A binder for the acyl-CoA thioesterase of a Gammaproteobacteria bacterium faced a chemically mixed site. Leucine, isoleucine and valine offered nonpolar surface to bury, but they lay among glutamate, lysine and arginine, whose charged ends are costly to remove from water without a polar partner. The binder was a nanobody, and its loops had to accommodate both kinds of chemistry. All structures and changes in binding described here were computed, not measured.

The target sequence was: MEIARIRLLEAVGLPLAELKRRGFAPVLRSTSIDYKKPLQLGDSVETELWISSLSRIAATMQIRFYRDGRELVASGFQKGLFVSLKTERPYRLSPQEYALFESYLRETADSDREAQATV

The starting nanobody was: QVQLQQSGGGLVQAGGSLRLSCAASGRSPIYNVMGWFRQAPGKEREFVGGINLSGGSTTYADSVRGRFTISRDDAKATVYLQMNSLKPEDTAVYYCATGLPGFGISREENYLIWGQGTQVTVSS

Folding the sequences together gives this model.
Amino acid sequence: MEIARIRLLEAVGLPLAELKRRGFAPVLRSTSIDYKKPLQLGDSVETELWISSLSRIAATMQIRFYRDGRELVASGFQKGLFVSLKTERPYRLSPQEYALFESYLRETADSDREAQATV
Amino acid sequence: QVQLQQSGGGLVQAGGSLRLSCAASGRSPIYNVMGWFRQAPGKEREFVGGINLSGGSTTYADSVRGRFTISRDDAKATVYLQMNSLKPEDTAVYYCATGLPGFGISREENYLIWGQGTQVTVSS
Repeated sequence: MEIARIRLLEAVGLPLAELKRRGFAPVLRSTSIDYKKPLQLGDSVETELWISSLSRIAATMQIRFYRDGRELVASGFQKGLFVSLKTERPYRLSPQEYALFESYLRETADSDREAQATV
Repeated sequence: QVQLQQSGGGLVQAGGSLRLSCAASGRSPIYNVMGWFRQAPGKEREFVGGINLSGGSTTYADSVRGRFTISRDDAKATVYLQMNSLKPEDTAVYYCATGLPGFGISREENYLIWGQGTQVTVSS
């Protein structure tokens, strides 16, 4: 989950270094993961990740893990709030920042993938 | 904005014990991970251990597992590093740091606020 979260932030152009520079970060509010099959060190795992809910202050990331590109081995989600690092209060994304995340937003909560990230 | 004040440290003989303290200047609703790092002369800074303050779970580097223990006192907003069975190779400047949950506890780049550092010297 942490690696997928980091990779989503990198993909939208907001890695932790950039978030520090801008003065905000997503703060994890809830997370869920359902392990369907055991994973072993060295398994080739592909991830599917997207945003299922987005506002100017909050986002929900969905993730699915596939072994060998076909076998669903885990799924989960993370709900986050954008927070100012200086004031520690909710941060409202600028229009430009919102657009970065919007590229990962899907019309439905759980179905199709836009891109695949390799773990 | 939260600030971290470190205390403790000093000179101790090998086999001895020392407790480091890291006090936060106030409560933060978002900085819920505390990490301990150390940097020996001529070496890169390395992770020692960390705690997630929400559930109290701890993680330790292999080099200190079983010898070092992280604890906390929420009333004083303070996290402690108890260092037992100290070795000369534990000699370093020790730093505490705080960061956000969900970014990995062992990577120093994921920590946003850092204490000033305290010297620990273990004599043989």

Residues are numbered sequentially along each chain, without an antibody numbering scheme. On the target, helices contributed E2, R5, I6, L9, L16 and K20, strands contributed A25, P26, V27, V83 and S84, and a loop carried L85, K86 and E88. In the starting model, the binder's CDR1 met the strands and loop, while CDR3 lay mainly against the helices. Every mutation below was made in the binder, on the best design so far.

P29M+N110R+L112A was predicted to make the binder less potent than the starting design. In CDR1, P29 had rested against target E88, while in CDR3, N110 had met target L16 and L112 had lain against K20 and L85. The variant could not be placed reliably on the target, so its new contacts were unknown. Alanine would offer less nonpolar surface than leucine, and arginine would bring a charge near L16, but neither could be singled out. The starting design was retained.

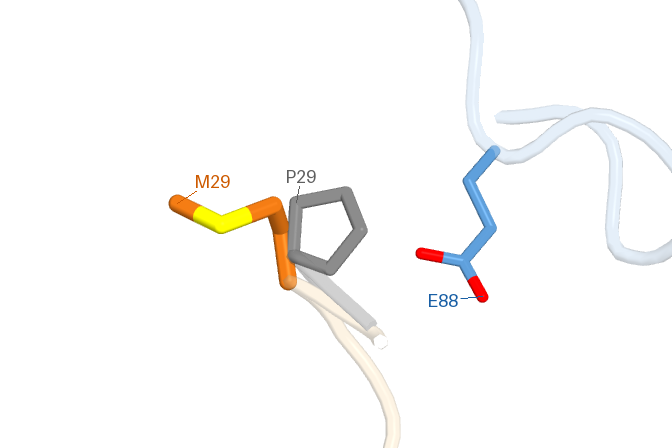
P29M is shown beside target E88, with the old side chain gray, the new one orange and target residues blue, as in all the close-ups. Throughout, dashed lines are the polar contacts of just the one model drawn; a bond that most other predictions lack is treated as absent in the text.

In the P29R+L112V variant, the modelled association with the target was stronger than in the starting design. Where proline had only leaned on target E88, R29 made a hydrogen bond to it through the backbone. Proline lacks an amide hydrogen, so replacing it can free the backbone to donate such a bond. The shorter V112 kept contact with target K20 but gave up L85. Elsewhere, binder Y31 settled against L85, and the backbone of binder Y111 gained a hydrogen bond to K20. These new interactions plausibly explained the gain, and the two mutations were carried forward together.

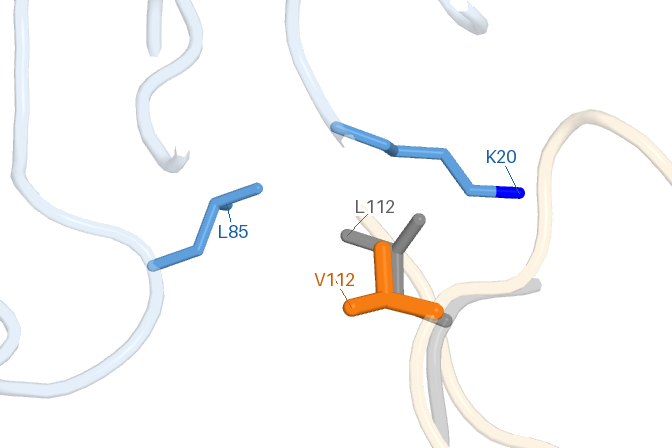
L112V is shown with target K20 and L85.

Were the binder to take on G104H+E109F, the predicted result would be a large loss of binding. Both CDR3 positions had made backbone hydrogen bonds, G104 to target E2 and E109 to target K20. A substitution need not break a backbone bond, but two bulky rings might have changed how the loop sat against the helices. No dependable model of the complex emerged to test this idea, and the pair was discarded.

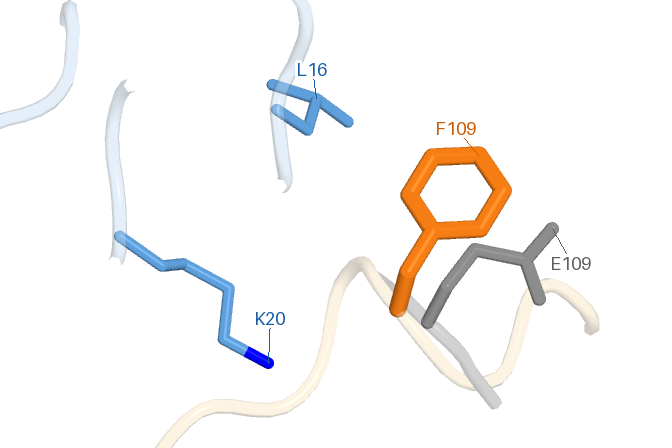
E109F is shown with target L16 and K20.

Computed affinity following N110T increased relative to the best design so far. Asparagine had lain against target L16, whereas threonine only grazed it, so added contact did not explain the gain. Threonine is branched near the backbone and may have favored a suitable CDR3 conformation, or it may have avoided holding a polar amide against leucine. This single mutation was carried forward.

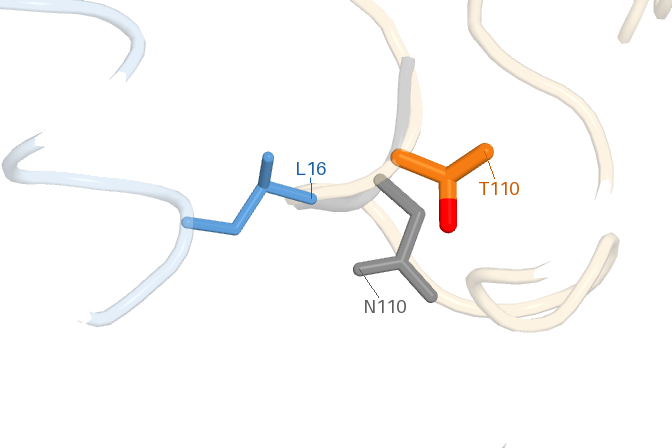
N110T is shown beside target L16.

R29N+I30F+R107F was predicted to leave the binder far less potent. The backbone of R29 had bonded to target E88, and R107 in CDR3 had only brushed target I6. Between the strands and the loop, I30 had nestled against target V27, V83, L85 and E88. A rigid phenyl ring might fit poorly where a branched aliphatic chain had met these surfaces. With three changes and no trustworthy bound structure, that remained a conjecture, and none was kept.

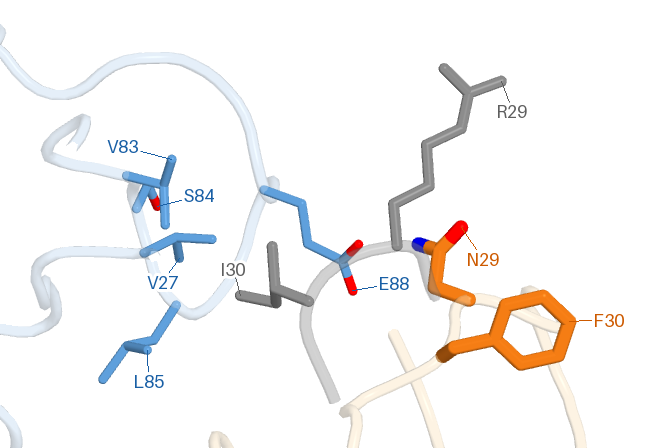
I30F and R29N are shown with target V27, V83, S84, L85 and E88, with the variant laid onto the earlier design's pose.

In the S28T+G102V+E108S variant, predicted binding was much weaker than in the best design so far. S28 in CDR1 had made a hydrogen bond to target E88. In CDR3, G102 had made glancing contact with target E2 and R5, as had E108 with K20. The variant's position on the target was too uncertain to assign contacts. Threonine and valine both add branching close to the backbone, which might have disturbed the serine's bonding geometry or a turn that relied on glycine. The variant was set aside.

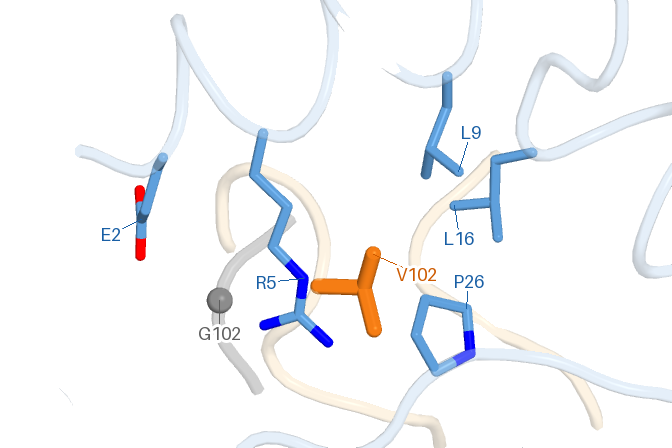
G102V is shown with target E2, R5, L9, L16 and P26, with the variant laid onto the earlier design's pose.

Adopting N32R+S54N+L100I gave a predicted improvement in binding. Neither position 32 in CDR1 nor position 54 in CDR2 touched the target consistently, before or after mutation. In CDR3, I100 lay against target L85 just as leucine had, preserving a nonpolar pairing with a differently branched chain. The contacts therefore offered no clear explanation, and no one mutation could be credited. All three entered the best design so far.

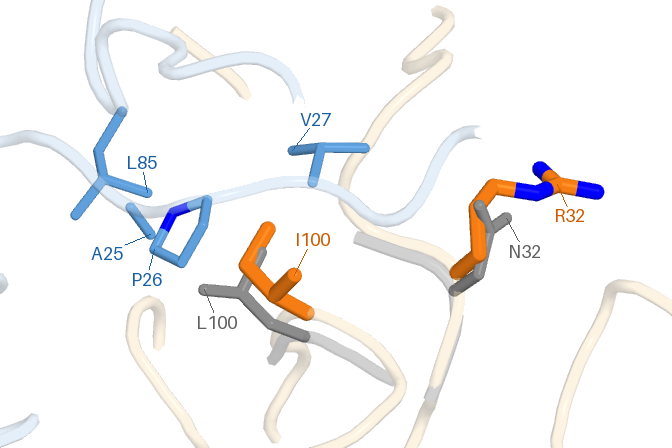
L100I and N32R are shown with target A25, P26, V27 and L85.

Predicted affinity following G104V was roughly maintained. By this stage, G104 in CDR3 was only skimming target E2, and valine extended that light contact to I3 and I6 of the same helix. The position evidently had room for a small branched side chain, although the added contact seemed too marginal to help. Glycine was retained.

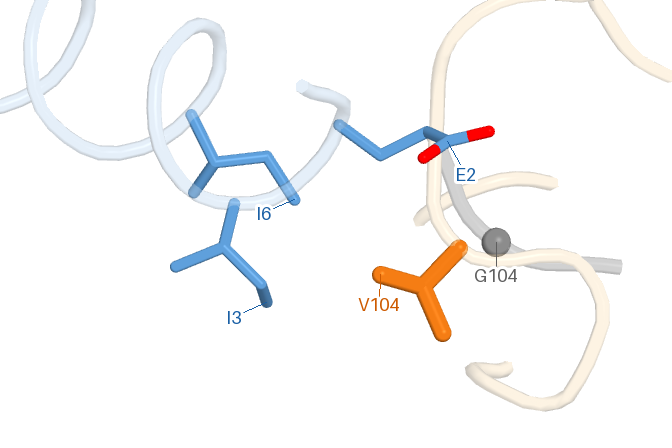
G104V is shown with target E2, I3 and I6.

Y31H+E109N+V112G was expected to render the binder far less potent than the best design so far. Y31 had lain against target L85 and E88 and hydrogen-bonded to the L85 backbone, but the smaller, more polar histidine merely grazed E88. N109 preserved the backbone bond to target K20. G112, having no side chain, lost valine's contact with K20, and the backbone bond from binder Y111 to that lysine disappeared too. Binder F103 exchanged contact with target R5 for L19. The loss plausibly reflected a loosening of both CDR1 and CDR3, and the mutations were dropped.

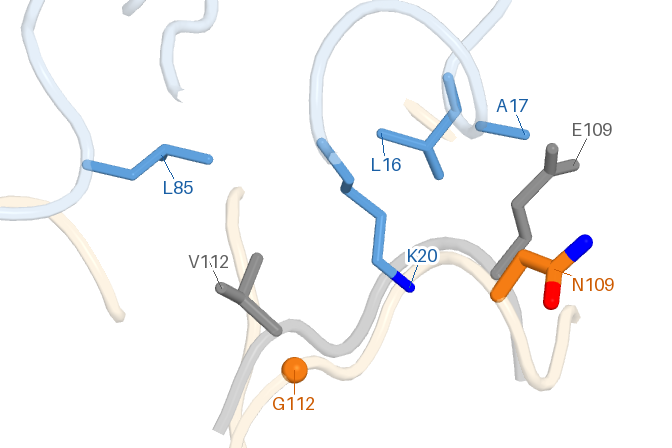
E109N and V112G are shown with target L16, A17, K20 and L85.

In the Y31F variant, modelled binding was about as strong as in the best design so far. Removing the hydroxyl eliminated the hydrogen bond to the backbone of target L85, and contact with E88 was also lost, yet the ring still rested against L85. This suggested that the ring's nonpolar contact mattered more than the hydrogen bond, perhaps because a hydroxyl must give up bonds to water to form one. Tyrosine stayed in the design.

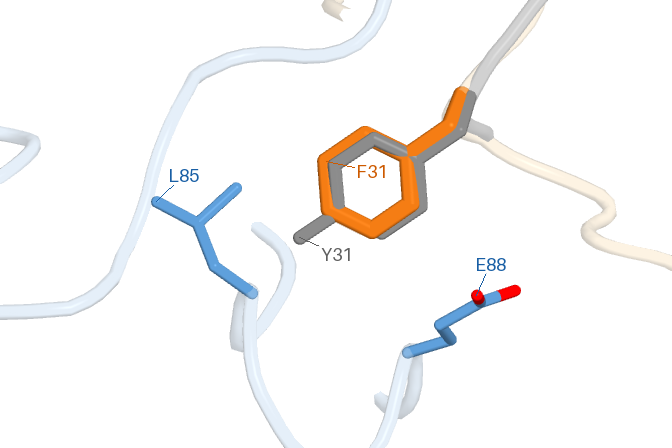
Y31F is shown with target L85 and E88.

Were the binder to take on E108A, essentially no change in binding would be expected. Glutamate and alanine at this CDR3 position both made only faint contact with target K20. Opposite charges near one another can suggest a salt bridge, but removing the carboxylate had little computed effect, which argued against an important one here. E108 was retained.

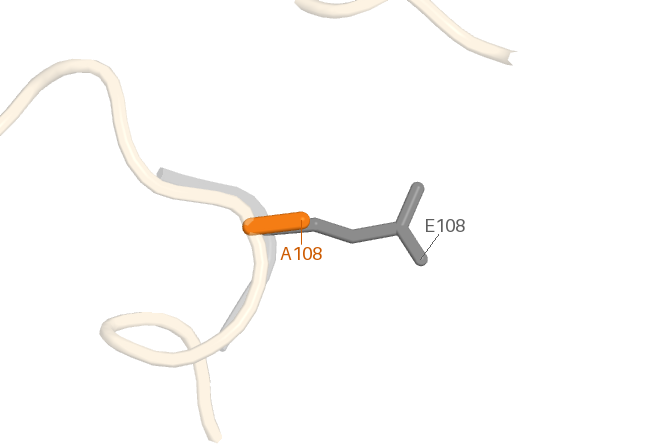
E108A is shown, with no target residue close enough to be drawn.

Computed affinity following R32Q fell sharply, and the variant could not be docked with confidence. R32 had made no persistent contact with the target, so the contacts did not explain this result. Arginine might have supported the binder's loop structure or contributed through its charge at a distance. It was not the only residue compatible with a modelled complex, since earlier designs had carried asparagine here, but in this background glutamine was a poor substitute. R32 was kept.

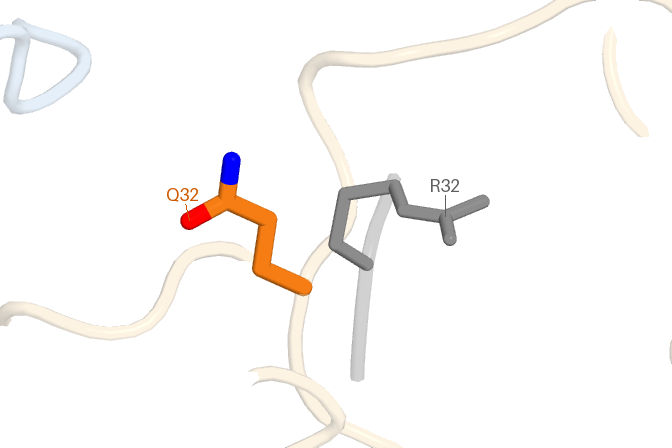
R32Q is shown, with no target residue near enough to appear.

S28H+E109F was predicted to make the binder much less potent. The hydrogen bond from S28 to target E88 gave way to one from the H28 backbone. Binder R27 moved against E88 and the I30 backbone also bonded to it, but Y31 lost its contact with target L85. In CDR3, F109 leaned on target L16 and no longer made the backbone bond to K20. The new contacts apparently failed to compensate for those displaced. E109F had now appeared in two heavily penalized variants, though never alone, and neither mutation was adopted.

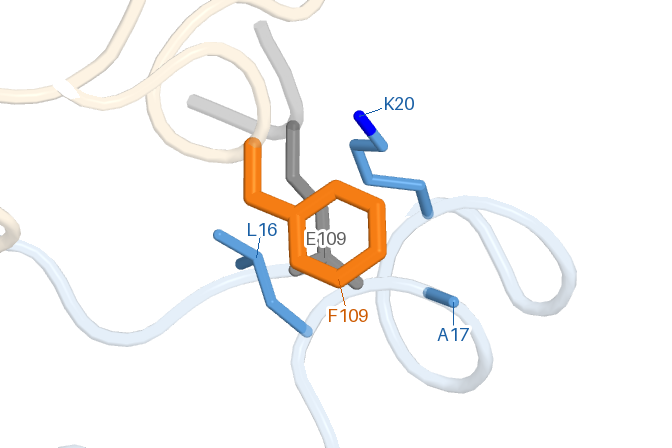
E109F is shown with target L16, A17 and K20.

In the R29P+I100L+T110N variant, the predicted interaction was far weaker than in the best design so far. These mutations restored three starting residues. Proline lost the backbone bond to target E88 and only brushed it, consistent with its missing amide hydrogen. L100 still met target L85, and N110 regained closer contact with L16, while binder V112 lost its hold on K20. The result agreed with the earlier gains without apportioning them, and again suggested that closer contact between position 110 and L16 was no assurance of better predicted binding. The reversions were rejected.

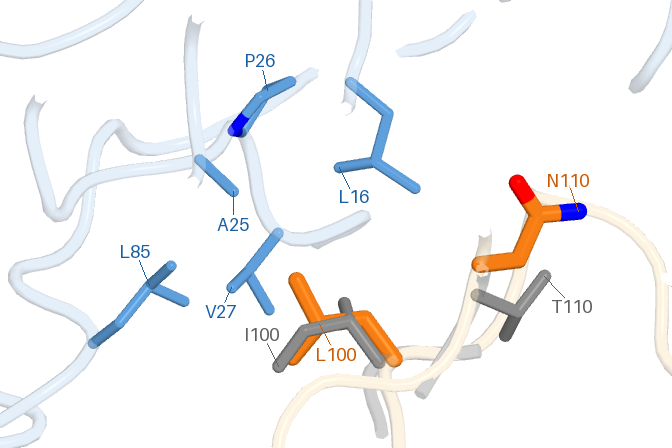
I100L and T110N are shown with target L16, A25, P26, V27 and L85.

Introducing F103I+G104D produced a large predicted loss of binding. F103 in CDR3 had spread across target R5, L9, L16 and P26. Isoleucine kept L16 and reached I6 but left the others, suggesting that nonpolar character could not replace the breadth of the ring. D104 lost glycine's light touch on target E2, possibly because the two carboxylates repelled one another. Since valine had been tolerated at 104, size alone was an unlikely cause there. Either mutation could have contributed, and both were discarded.

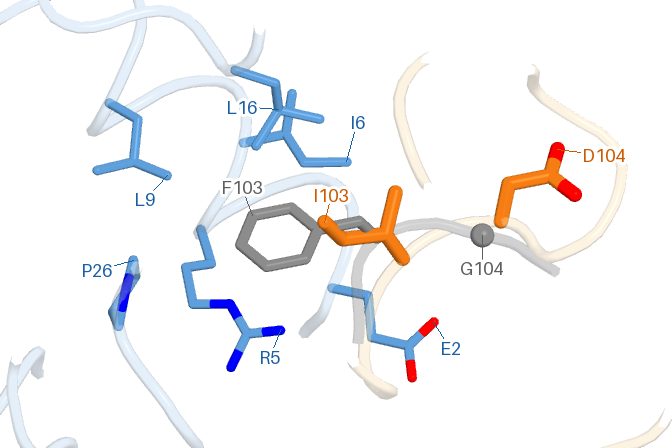
F103I and G104D are shown with target E2, R5, I6, L9, L16 and P26.

Predicted affinity following R27Y was about the same as that of the best design so far. R27, at the edge of CDR1, had only skirted target E88, and tyrosine made no lasting contact. Like binder E108, this charged residue appeared to gain little from an opposite charge nearby. Arginine was retained.

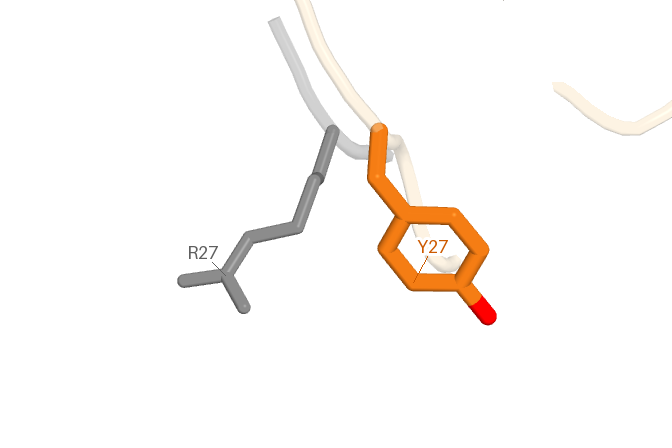
R27Y is shown, with no target residue within drawing range.

The best design overall carried P29R+N32R+S54N+L100I+N110T+L112V. It was predicted to bind far better than the starting nanobody, although its modelled interface was only moderately certain.

Its sequence was: QVQLQQSGGGLVQAGGSLRLSCAASGRSRIYRVMGWFRQAPGKEREFVGGINLNGGSTTYADSVRGRFTISRDDAKATVYLQMNSLKPEDTAVYYCATGIPGFGISREETYVIWGQGTQVTVSS

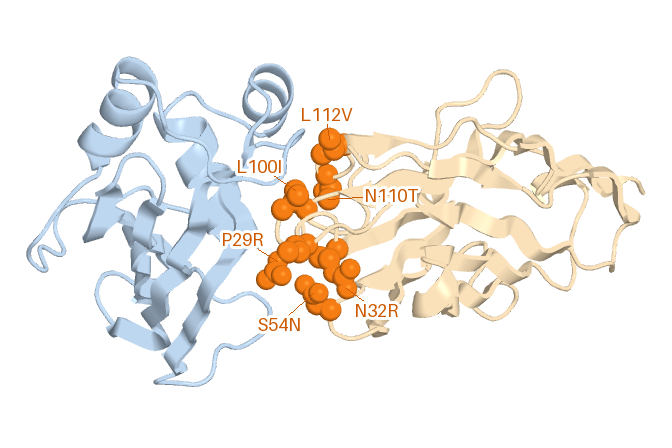
The whole final complex is shown with the target pale blue, the binder pale orange and the side chains that differ from the start as orange spheres.

The predictions favored a binder that engaged both sides of this site. Target E88 was served by a small hydroxyl at binder position 28 and a backbone free to hydrogen-bond at 29, as with arginine. The nonpolar patch around target V27, V83 and L85 was covered by branched aliphatic chains at 30 and 100 and by tyrosine or phenylalanine at 31. On the other side, phenylalanine at 103 spanned target R5, L9, L16 and P26, while target K20 was held by the backbones of 109 and 111 and by valine at 112. Threonine was preferred to asparagine at 110, and arginine to glutamine at 32, for reasons the contacts did not reveal.

Positions 27, 104 and 108 each tolerated a substitution without predicted benefit. The predictions disfavored combinations that put proline at 29, histidine at 31, aromatic rings at 30 or 109, or an acid at 104, and those that replaced S28, G102 or F103 or cut 112 down to alanine or glycine. Because those changes were tested in groups, they were cautions rather than established individual effects. Overall, the models favored well-fitted nonpolar side chains, with backbone hydrogen bonds supplying much of the contact to the target's charged residues.